# Mutating a minibinder against a putative nickel-responsive regulator

A tryptophan, with its broad, flat indole ring, was the most distinctive residue of the site we will be looking at. It sat among strands rich in valine, threonine and histidine, in a putative nickel-responsive regulator from Synergistales.

Here is that target: MTTEDRIRRFSVSIPEGLLGEFDQWICEQGLPSRSEALRRLIRDGIARSNWEEEKGTLWGTVTVYFDHRGDGATHLNQLQHDHGHSIICTTHVHVDADHCLEVLVLNGSVQDIKAFLFDLSKIKGIESSMPVVSASETLG

And here is the starting minibinder, 66 residues long: GDEEPDIEFDIRPKKRGRSREQVALAAARALRELRKFLDRRGPYRAKARVEETDDLVRIRLEVWLL

Modelled complex:
Amino acid sequence: MTTEDRIRRFSVSIPEGLLGEFDQWICEQGLPSRSEALRRLIRDGIARSNWEEEKGTLWGTVTVYFDHRGDGATHLNQLQHDHGHSIICTTHVHVDADHCLEVLVLNGSVQDIKAFLFDLSKIKGIESSMPVVSASETLG
Amino acid sequence: GDEEPDIEFDIRPKKRGRSREQVALAAARALRELRKFLDRRGPYRAKARVEETDDLVRIRLEVWLL
């Protein structure tokens, strides 16, 4: 059982014009509420700060596409062994007879995640997505 | 069989050194990314099977595009 954060309430004063812009942005992003939007912004700010200051932990995801017969697949396997404690979930999809897609979920220190991404960038013969990172969060 | 899925995902959250809740969170994040992928492909039907060993949890998600 994970530790569940208690919901705390607070209030803020926001200039009327800025609030209008915020509501428009919420609509454009397809977000369900001001509360969810605010939570996303807070998490994004924390993740950016942690990334820039190389501190704390982050969650990340990256998607890789490769020919399973090529040298890239072998190097990717080695990468996953070398960074095993940072890779907390893998998802494998056979796209066709020759190609695979993998989604790698990362959790670890900023330093560990940066090291993983650096090593990933050196592998020839695979195509990877831009990584998506976020602050640590609890389940629920 | 004669109803082969259009897409099959093999999701393997790491179990070693992690609580059951951490394993579930890792799987949920992977599923969130897959949902984004699937939502772009229109309506679908999905079936999940979970297999657990001492060292890992394996979630096989079979998807049929409608």
């Amino acid at each position: 059982m994970t530790t569940e954060d208690r919901i705390r309430r607070f209030s803020v004063s926001i200039p009327e014009g800025l609030l209008g812009e915020f509501d428009q942005w919420i609509c454009e992003q397809g977000l369900p509420s001001r509360s969810e939007a605010l939570r996303r912004l807070i998490r994004d700010g924390i993740a950016r700060s942690n990334w820039e200051e190389e501190k704390g932990t982050l969650w990340g995801t990256v998607t890789v596409y490769f020919d399973h017969r090529g040298d890239g697949a072998t190097h990717l396997n080695q990468l996953q062994h070398d960074h095993g404690h940072s890779i907390i979930c893998t998802t494998h999809v056979h796209v066709d007879a020759d190609h695979c897609l993998e989604v790698l979920v990362l959790n670890g220190s900023v330093q560990d995640i940066k090291a993983f991404l650096f090593d990933l960038s050196k592998i020839k013969g695979i195509e990877s997505s831009m990584p998506v990172v976020s602050a640590s969060e609890t389940l629920g | 069989g004669d109803e082969e899925p259009d897409i099959e995902f093999d999701i393997r959250p790491k179990k070693r050194g992690r609580s059951r809740e951490q394993v579930a969170l890792a799987a949920a994040r992977a599923l969130r990314e897959l949902r984004k992928f699937l939502d772009r492909r229109g309506p679908y039907r999905a079936k999940a099977r979970v297999e657990e060993t001492d060292d890992l949890v394996r979630i096989r998600l079979e998807v049929w595009l409608l």

Every structure and binding effect described here came from calculation, not experiment. Each mutant was built on the best design up to that point, which I will call the baseline, and was compared with it. As each mutation comes up, try making your own prediction.

## 1. P13V

Binder P13 sat in the first strand. The model could not place the starting design reliably on the target, so this proline had no contacts to speak of. With valine there, the binder was far more likely to bind, by the model, and P13V entered the baseline.

V13 rested against target C89. Proline lacks a backbone NH and tends to distort strands, whereas valine suits them, so the mutation probably helped this strand pair with the target's.

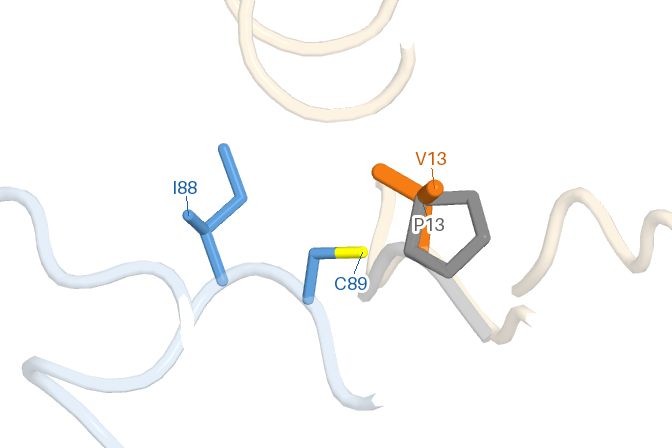
P13V beside target I88 and C89, with the old side chain in gray, the new one in orange and target residues in blue. Each close-up shows one of several predicted models, with close polar atoms joined by dashes; the discussion ignores those that don't recur across predictions.

## 2. A26V

In the binder's first helix, A26 lay against target W59 and I88. Enlarging it to valine left predicted binding about the same, and the baseline kept alanine.

V26 held those contacts and also reached target C89. Around it, binder R16 and R29 gained hydrogen bonds to the target backbone, while binder R18 lost such bonds and Q22 lost its packing against target W59. The gains and losses may have cancelled.

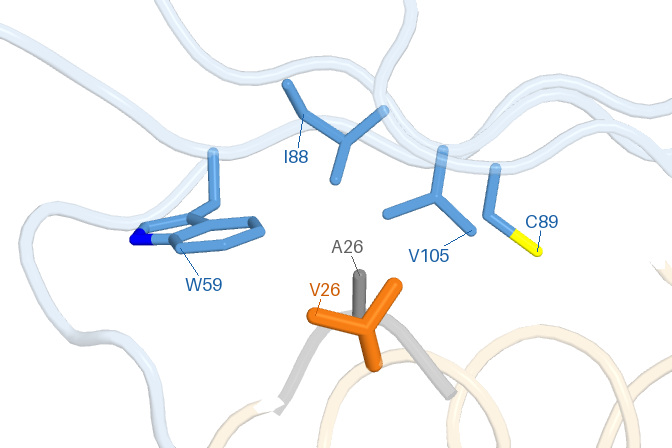
A26V with target W59, I88, C89 and V105.

## 3. R29N

A turn along the helix, binder R29 leaned on target W59 and V105 and hydrogen-bonded to T61 and S134. Shortening it to asparagine was expected to hurt, so arginine stayed.

N29 touched target V105 and L139, but the tryptophan contact and the hydrogen bonds were gone. A short polar side chain was probably a poor match for this largely nonpolar patch.

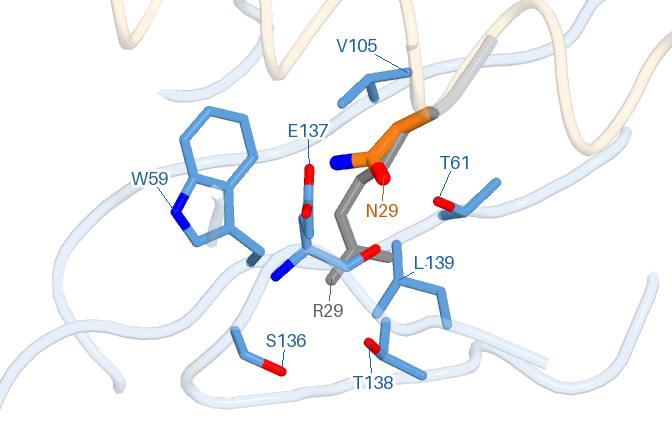
R29N among target residues including W59, T61, V105 and L139.

## 4. K14N + R18L

Binder K14, in the first strand, paired backbone to backbone with target I88 and hydrogen-bonded to the backbone of G84 and I87. Binder R18, in a loop, contacted target I88 and N107, with hydrogen bonds to N107 and the backbone of H85. The calculation strongly disfavored replacing them with asparagine and leucine, and neither mutation was kept.

The mutant had no dependable bound position. Losing polar anchors might explain that, though neither mutation could be blamed alone.

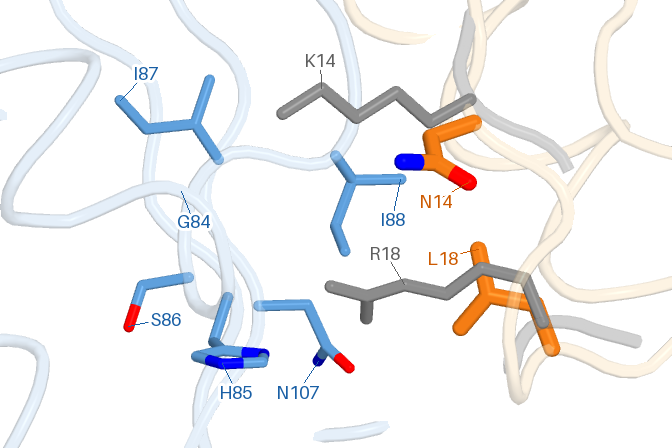
K14N + R18L with target G84, H85, S86, I87, I88 and N107.

## 5. Q22E

Binder Q22, in the helix, lay against target W59 and hydrogen-bonded to N107. Glutamate offered nearly the same shape with a negative charge. It was expected to make little difference to affinity, and the baseline stood.

E22 only grazed target W59, I88 and N107, which suggested that the glutamine's hydrogen bond was dispensable.

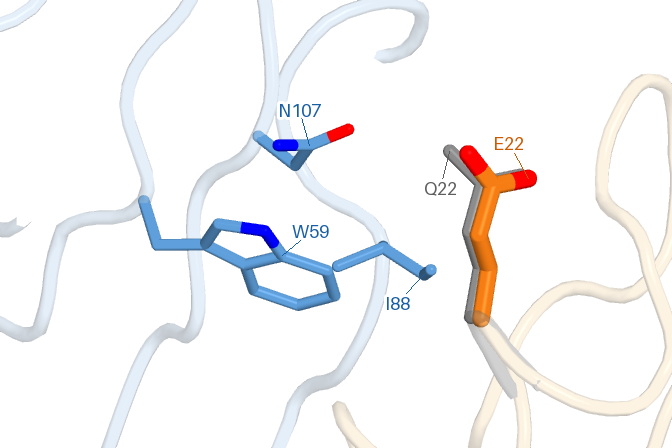
Q22E near target W59, I88 and N107.

## 6. R18T

This mutant changed the binder's loop arginine alone, putting threonine where R18 had reached target H85, I88 and N107. The mutation was predicted to impair binding and was dropped.

T18 merely brushed target I88, and binder K14 lost its hydrogen bond to the backbone of target I87. Threonine was probably too short to span the gap from loop to target.

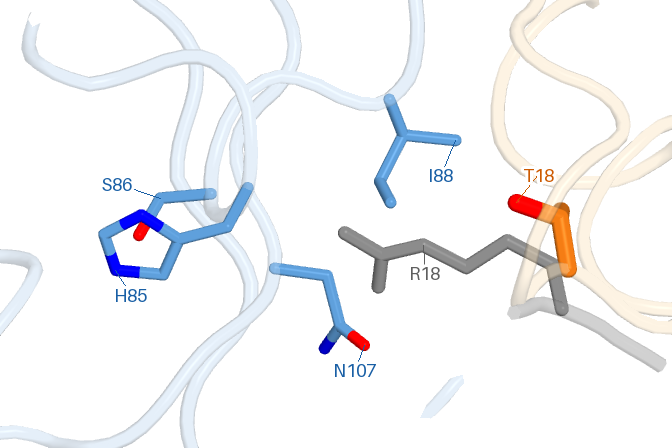
R18T with target H85, S86, I88 and N107.

## 7. A26M

Back at binder A26, a long, flexible methionine replaced the alanine that met target W59 and I88. By the model, this mutant was far less likely to bind, and alanine remained.

No convincing complex emerged. Since valine had been tolerated, the likely trouble was size: there seemed to be little spare room between helix and target.

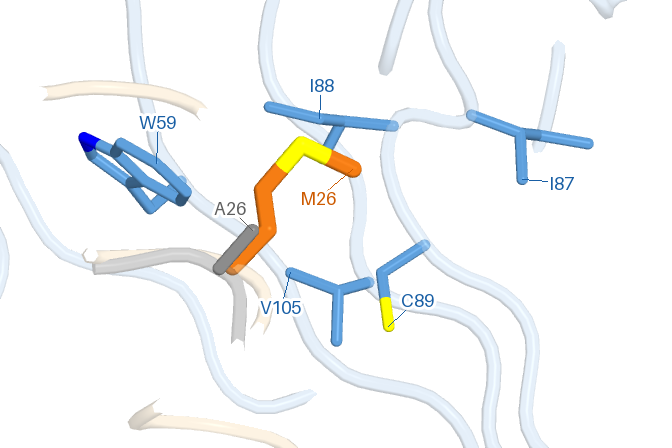
A26M laid onto the baseline's pose, with target W59, I87, I88, C89 and V105.

## 8. K14G + R29Q

Here glycine replaced binder K14, which held the target backbone at G84, I87 and I88, and glutamine replaced binder R29, which contacted target W59, T61, V105 and S134. Together they were expected to reduce affinity sharply, and the baseline was unchanged.

The model could not settle on a placement. Glycine may have loosened the strand while glutamine covered less of the target, but their effects could not be separated.

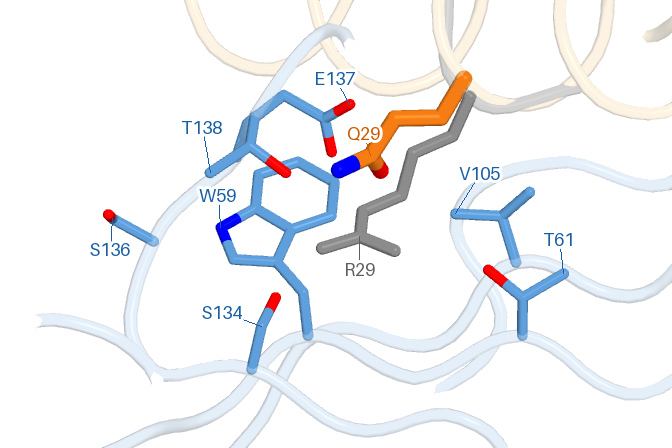
R29Q laid onto the baseline's pose, near target residues including W59, T61, V105 and S134.

## 9. R18Y + R29L

Binder R18 contacted target H85, I88 and N107, and binder R29 contacted target W59, T61, V105 and S134, each through a mix of packing and hydrogen bonds. They became tyrosine and leucine. The calculation favored this pair, and both mutations joined P13V in the baseline.

Y18 lay against target I88 and N107, and L29 against V105, with none of the arginines' hydrogen bonds. Unlike the small polar residues tried earlier, these side chains offered substantial nonpolar surface, perhaps also avoiding the cost of partly burying a charge. Neither was tested alone, so the credit belonged to the pair.

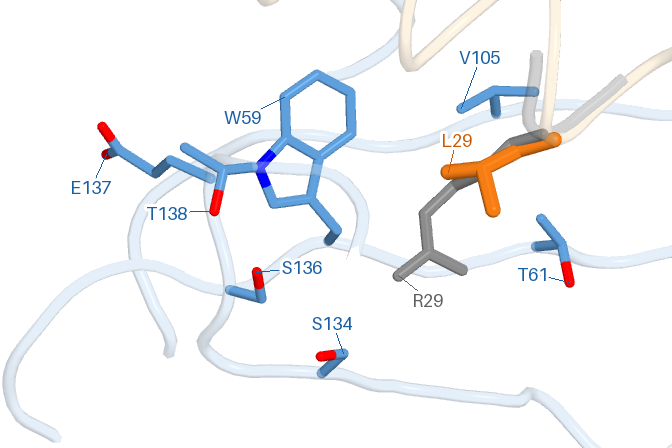
R29L with target residues including W59, T61, V105 and S134.

## 10. Q22L

In the new baseline, binder Q22 still rested against target W59. Leucine at this position was predicted to impair binding severely, so glutamine was retained.

L22 touched the same tryptophan, and the contacts did not explain the result. With glutamate tolerated earlier, the position may have preferred a polar tip or a less bulky shape near the backbone.

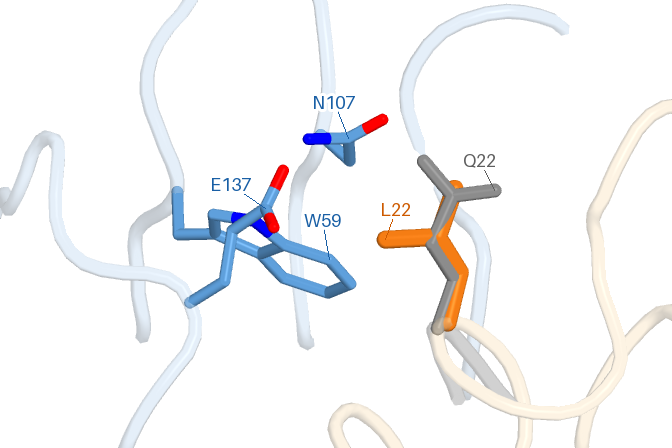
Q22L beside target W59, N107 and E137.

## 11. E8I

Binder E8, in the first strand, made only glancing contact with target H92 and V93. Exchanging it for isoleucine was expected neither to help nor to hurt, and the mutation was not carried forward.

I8 skimmed the same residues. This side chain apparently contributed little to the interface, whether charged or nonpolar.

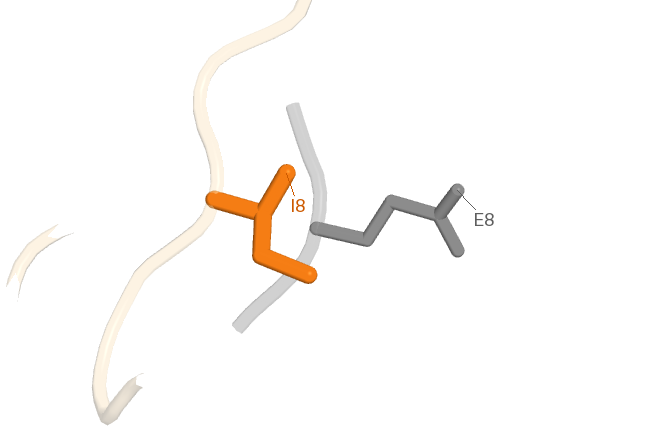
E8I, with no target residue close enough to be drawn.

## 12. E33S

From the helix, binder E33 stretched across target T61 and V103. Trimming it to serine was expected to reduce affinity, and glutamate stayed.

S33 kept target V103 but no longer reached T61, and binder Y18 lost its packing against target N107. The glutamate's value probably lay partly in its length, since even a charged side chain has a nonpolar stem that can pack.

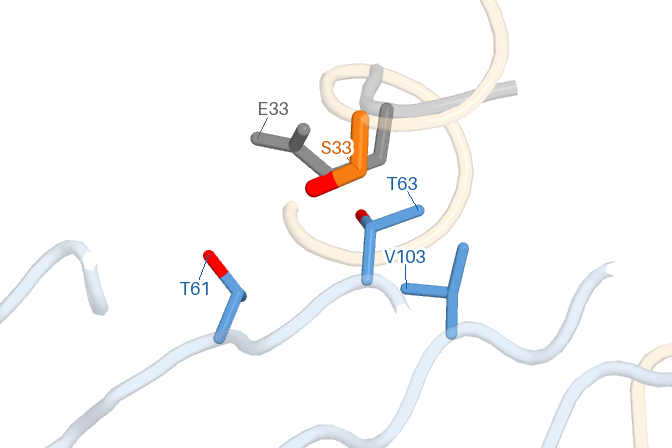
E33S with target T61, T63 and V103.

## 13. A26F

Binder A26, still against target W59 and I88, now became phenylalanine, placing an aromatic ring near the tryptophan. This mutant was heavily disfavored by the calculation and was set aside.

F26 touched the same residues, while binder Y18 traded its packing against target N107 for a hydrogen bond. The contacts alone said little, but as with methionine, extra bulk probably kept the helix from seating well.

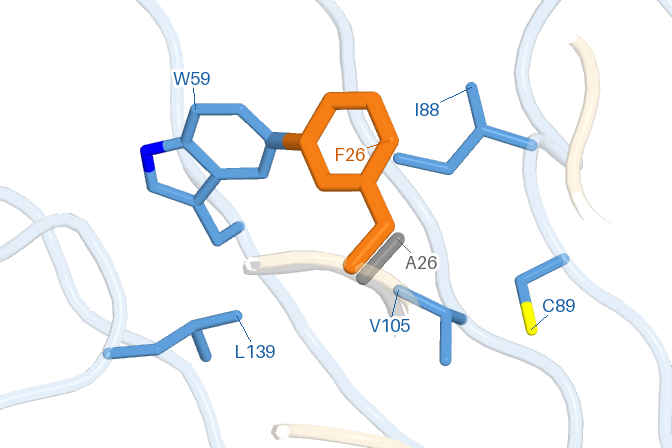
A26F among target W59, I88, C89, V105 and L139.

## 14. F9V

Binder F9, in the first strand, covered target T91 and V93. Cutting it down to valine was predicted to improve binding, and F9V became part of the baseline.

V9 touched only target V93, and binder L34 lost contact with target T91. However, binder E8 gained a backbone-to-backbone hydrogen bond with target H94. The compact, beta-branched valine may have let the strands pair over a longer stretch.

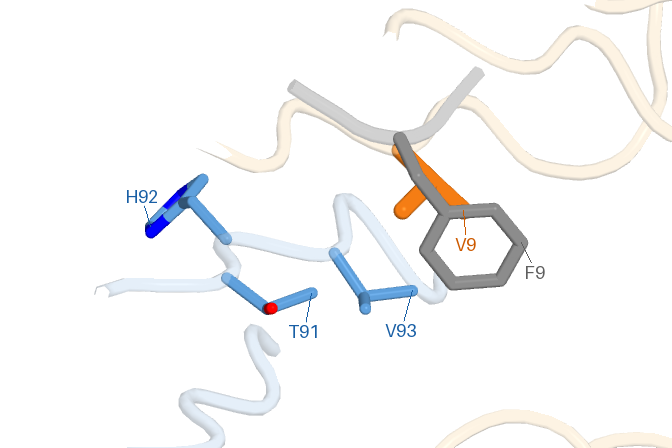
F9V beside target T91, H92 and V93.

## 15. V9Q

That new binder valine, resting on target V93, was then changed to glutamine. The mutation was expected to hurt badly, so valine remained.

Q9 still met target V93, and binder L34 even gained contacts with target T91 and V103, so lost contacts were not the explanation. Phenylalanine and valine had both offered a nonpolar partner here, and a polar amide was plausibly costly to bury.

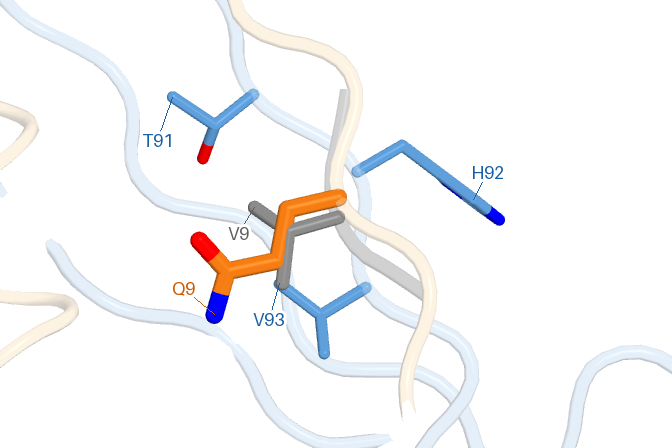
V9Q with target T91, H92 and V93.

## 16. I11Y

On the same face of the strand, binder I11 sat against target T91. With tyrosine in its place, the design was much less likely to bind, by the model, and the baseline held.

Y11 still touched target T91, leaving no clear cause in the contacts. One possibility was that the rigid ring crowded the junction between the paired strands.

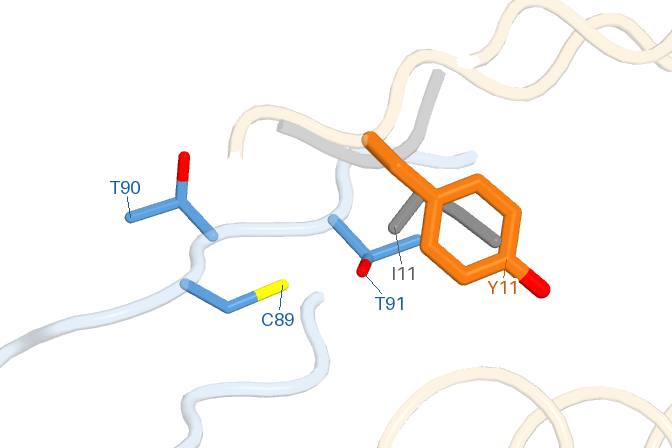
I11Y near target C89, T90 and T91.

## 17. A30Y + F37Y

Two residues of the binder's helix became tyrosine together. A30 lightly touched target C89, T91, V103 and V105, while F37 lay against target V95 and L101. A large loss of affinity was predicted, and both mutations were discarded.

The mutant could not be placed with confidence. A ring at position 30 may have collided with the target's sheet, or the added hydroxyl at 37 may have suited its nonpolar neighbors poorly. This pair could not tell us which.

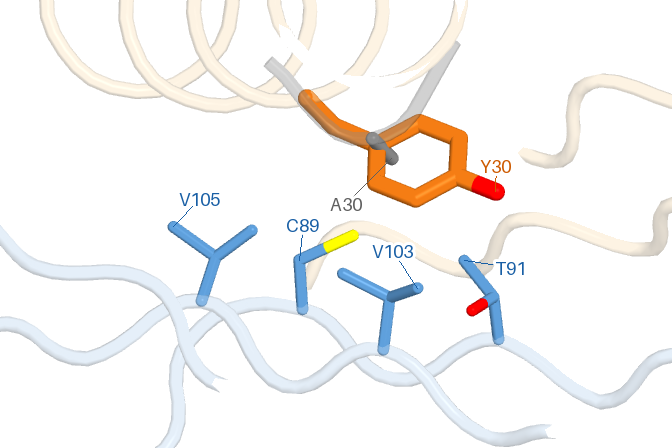
A30Y with target C89, T91, V103 and V105.

## 18. I11Q

Binder I11, the partner of target T91, was this time replaced by glutamine. The calculation showed no real preference, and isoleucine stayed.

Q11 contacted target C89 and T91 and hydrogen-bonded to the threonine. Being slimmer and more flexible than tyrosine, it probably fitted the space, and the hydrogen bond may have offset the cost of burying its amide.

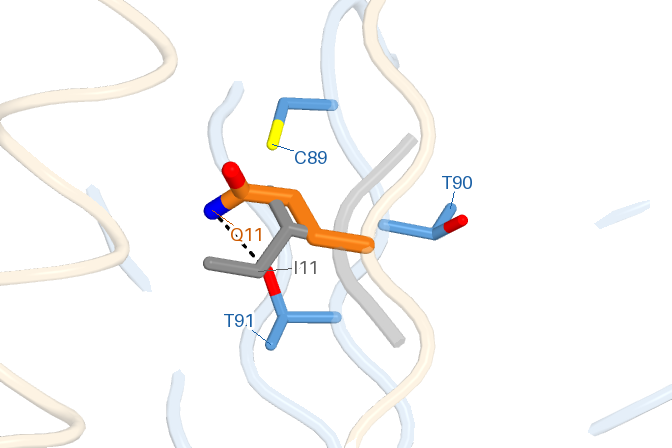
I11Q beside target C89, T90 and T91.

## What this target wanted from a binder

The best design overall was mutant 14, carrying F9V + P13V + R18Y + R29L. By the model, it was far more likely to bind than the start, and its interface was predicted with confidence.

Here is its sequence: GDEEPDIEVDIRVKKRGYSREQVALAAALALRELRKFLDRRGPYRAKARVEETDDLVRIRLEVWLL

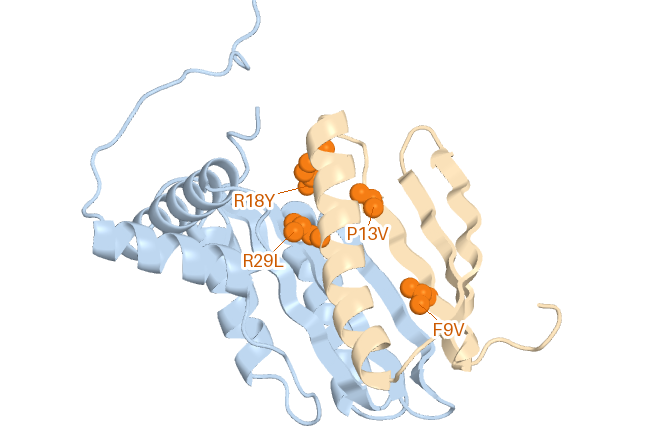
The whole final complex, with the target in pale blue, the binder in pale orange and side chains that differ from the start as orange spheres.

So what did the predictions favor? First came a regular strand, with binder E8, D10, R12 and K14 pairing backbone to backbone with target H94, H92, T90 and I88. Between them, the beta-branched binder residues V9, I11 and V13 met target V93, T91 and C89. Proline at 13, aromatic rings at 9 or 11 and glutamine at 9 were disfavored, although glutamine was tolerated at 11. Binder K14 also held the target backbone at G84 and I87, but it was never mutated alone.

Second came a helix lying close against the target's sheet. Binder position 26 needed to stay small, alanine or valine rather than methionine or phenylalanine. Beside target W59, binder position 22 accepted glutamine or glutamate but not leucine, and at 33 glutamate was preferred to the shorter serine. Binder L25 covered target W59 and L139, and binder F37 covered target V95 and L101, though neither contribution was isolated.

Finally, the predictions favored binder Y18 and L29 as a pair, against target I88 and V105, and disfavored short polar residues at either position. Overall, they favored a binder that made its hydrogen bonds mainly through the backbone, used longer side chains where it had to reach, and avoided bulk where it already sat close.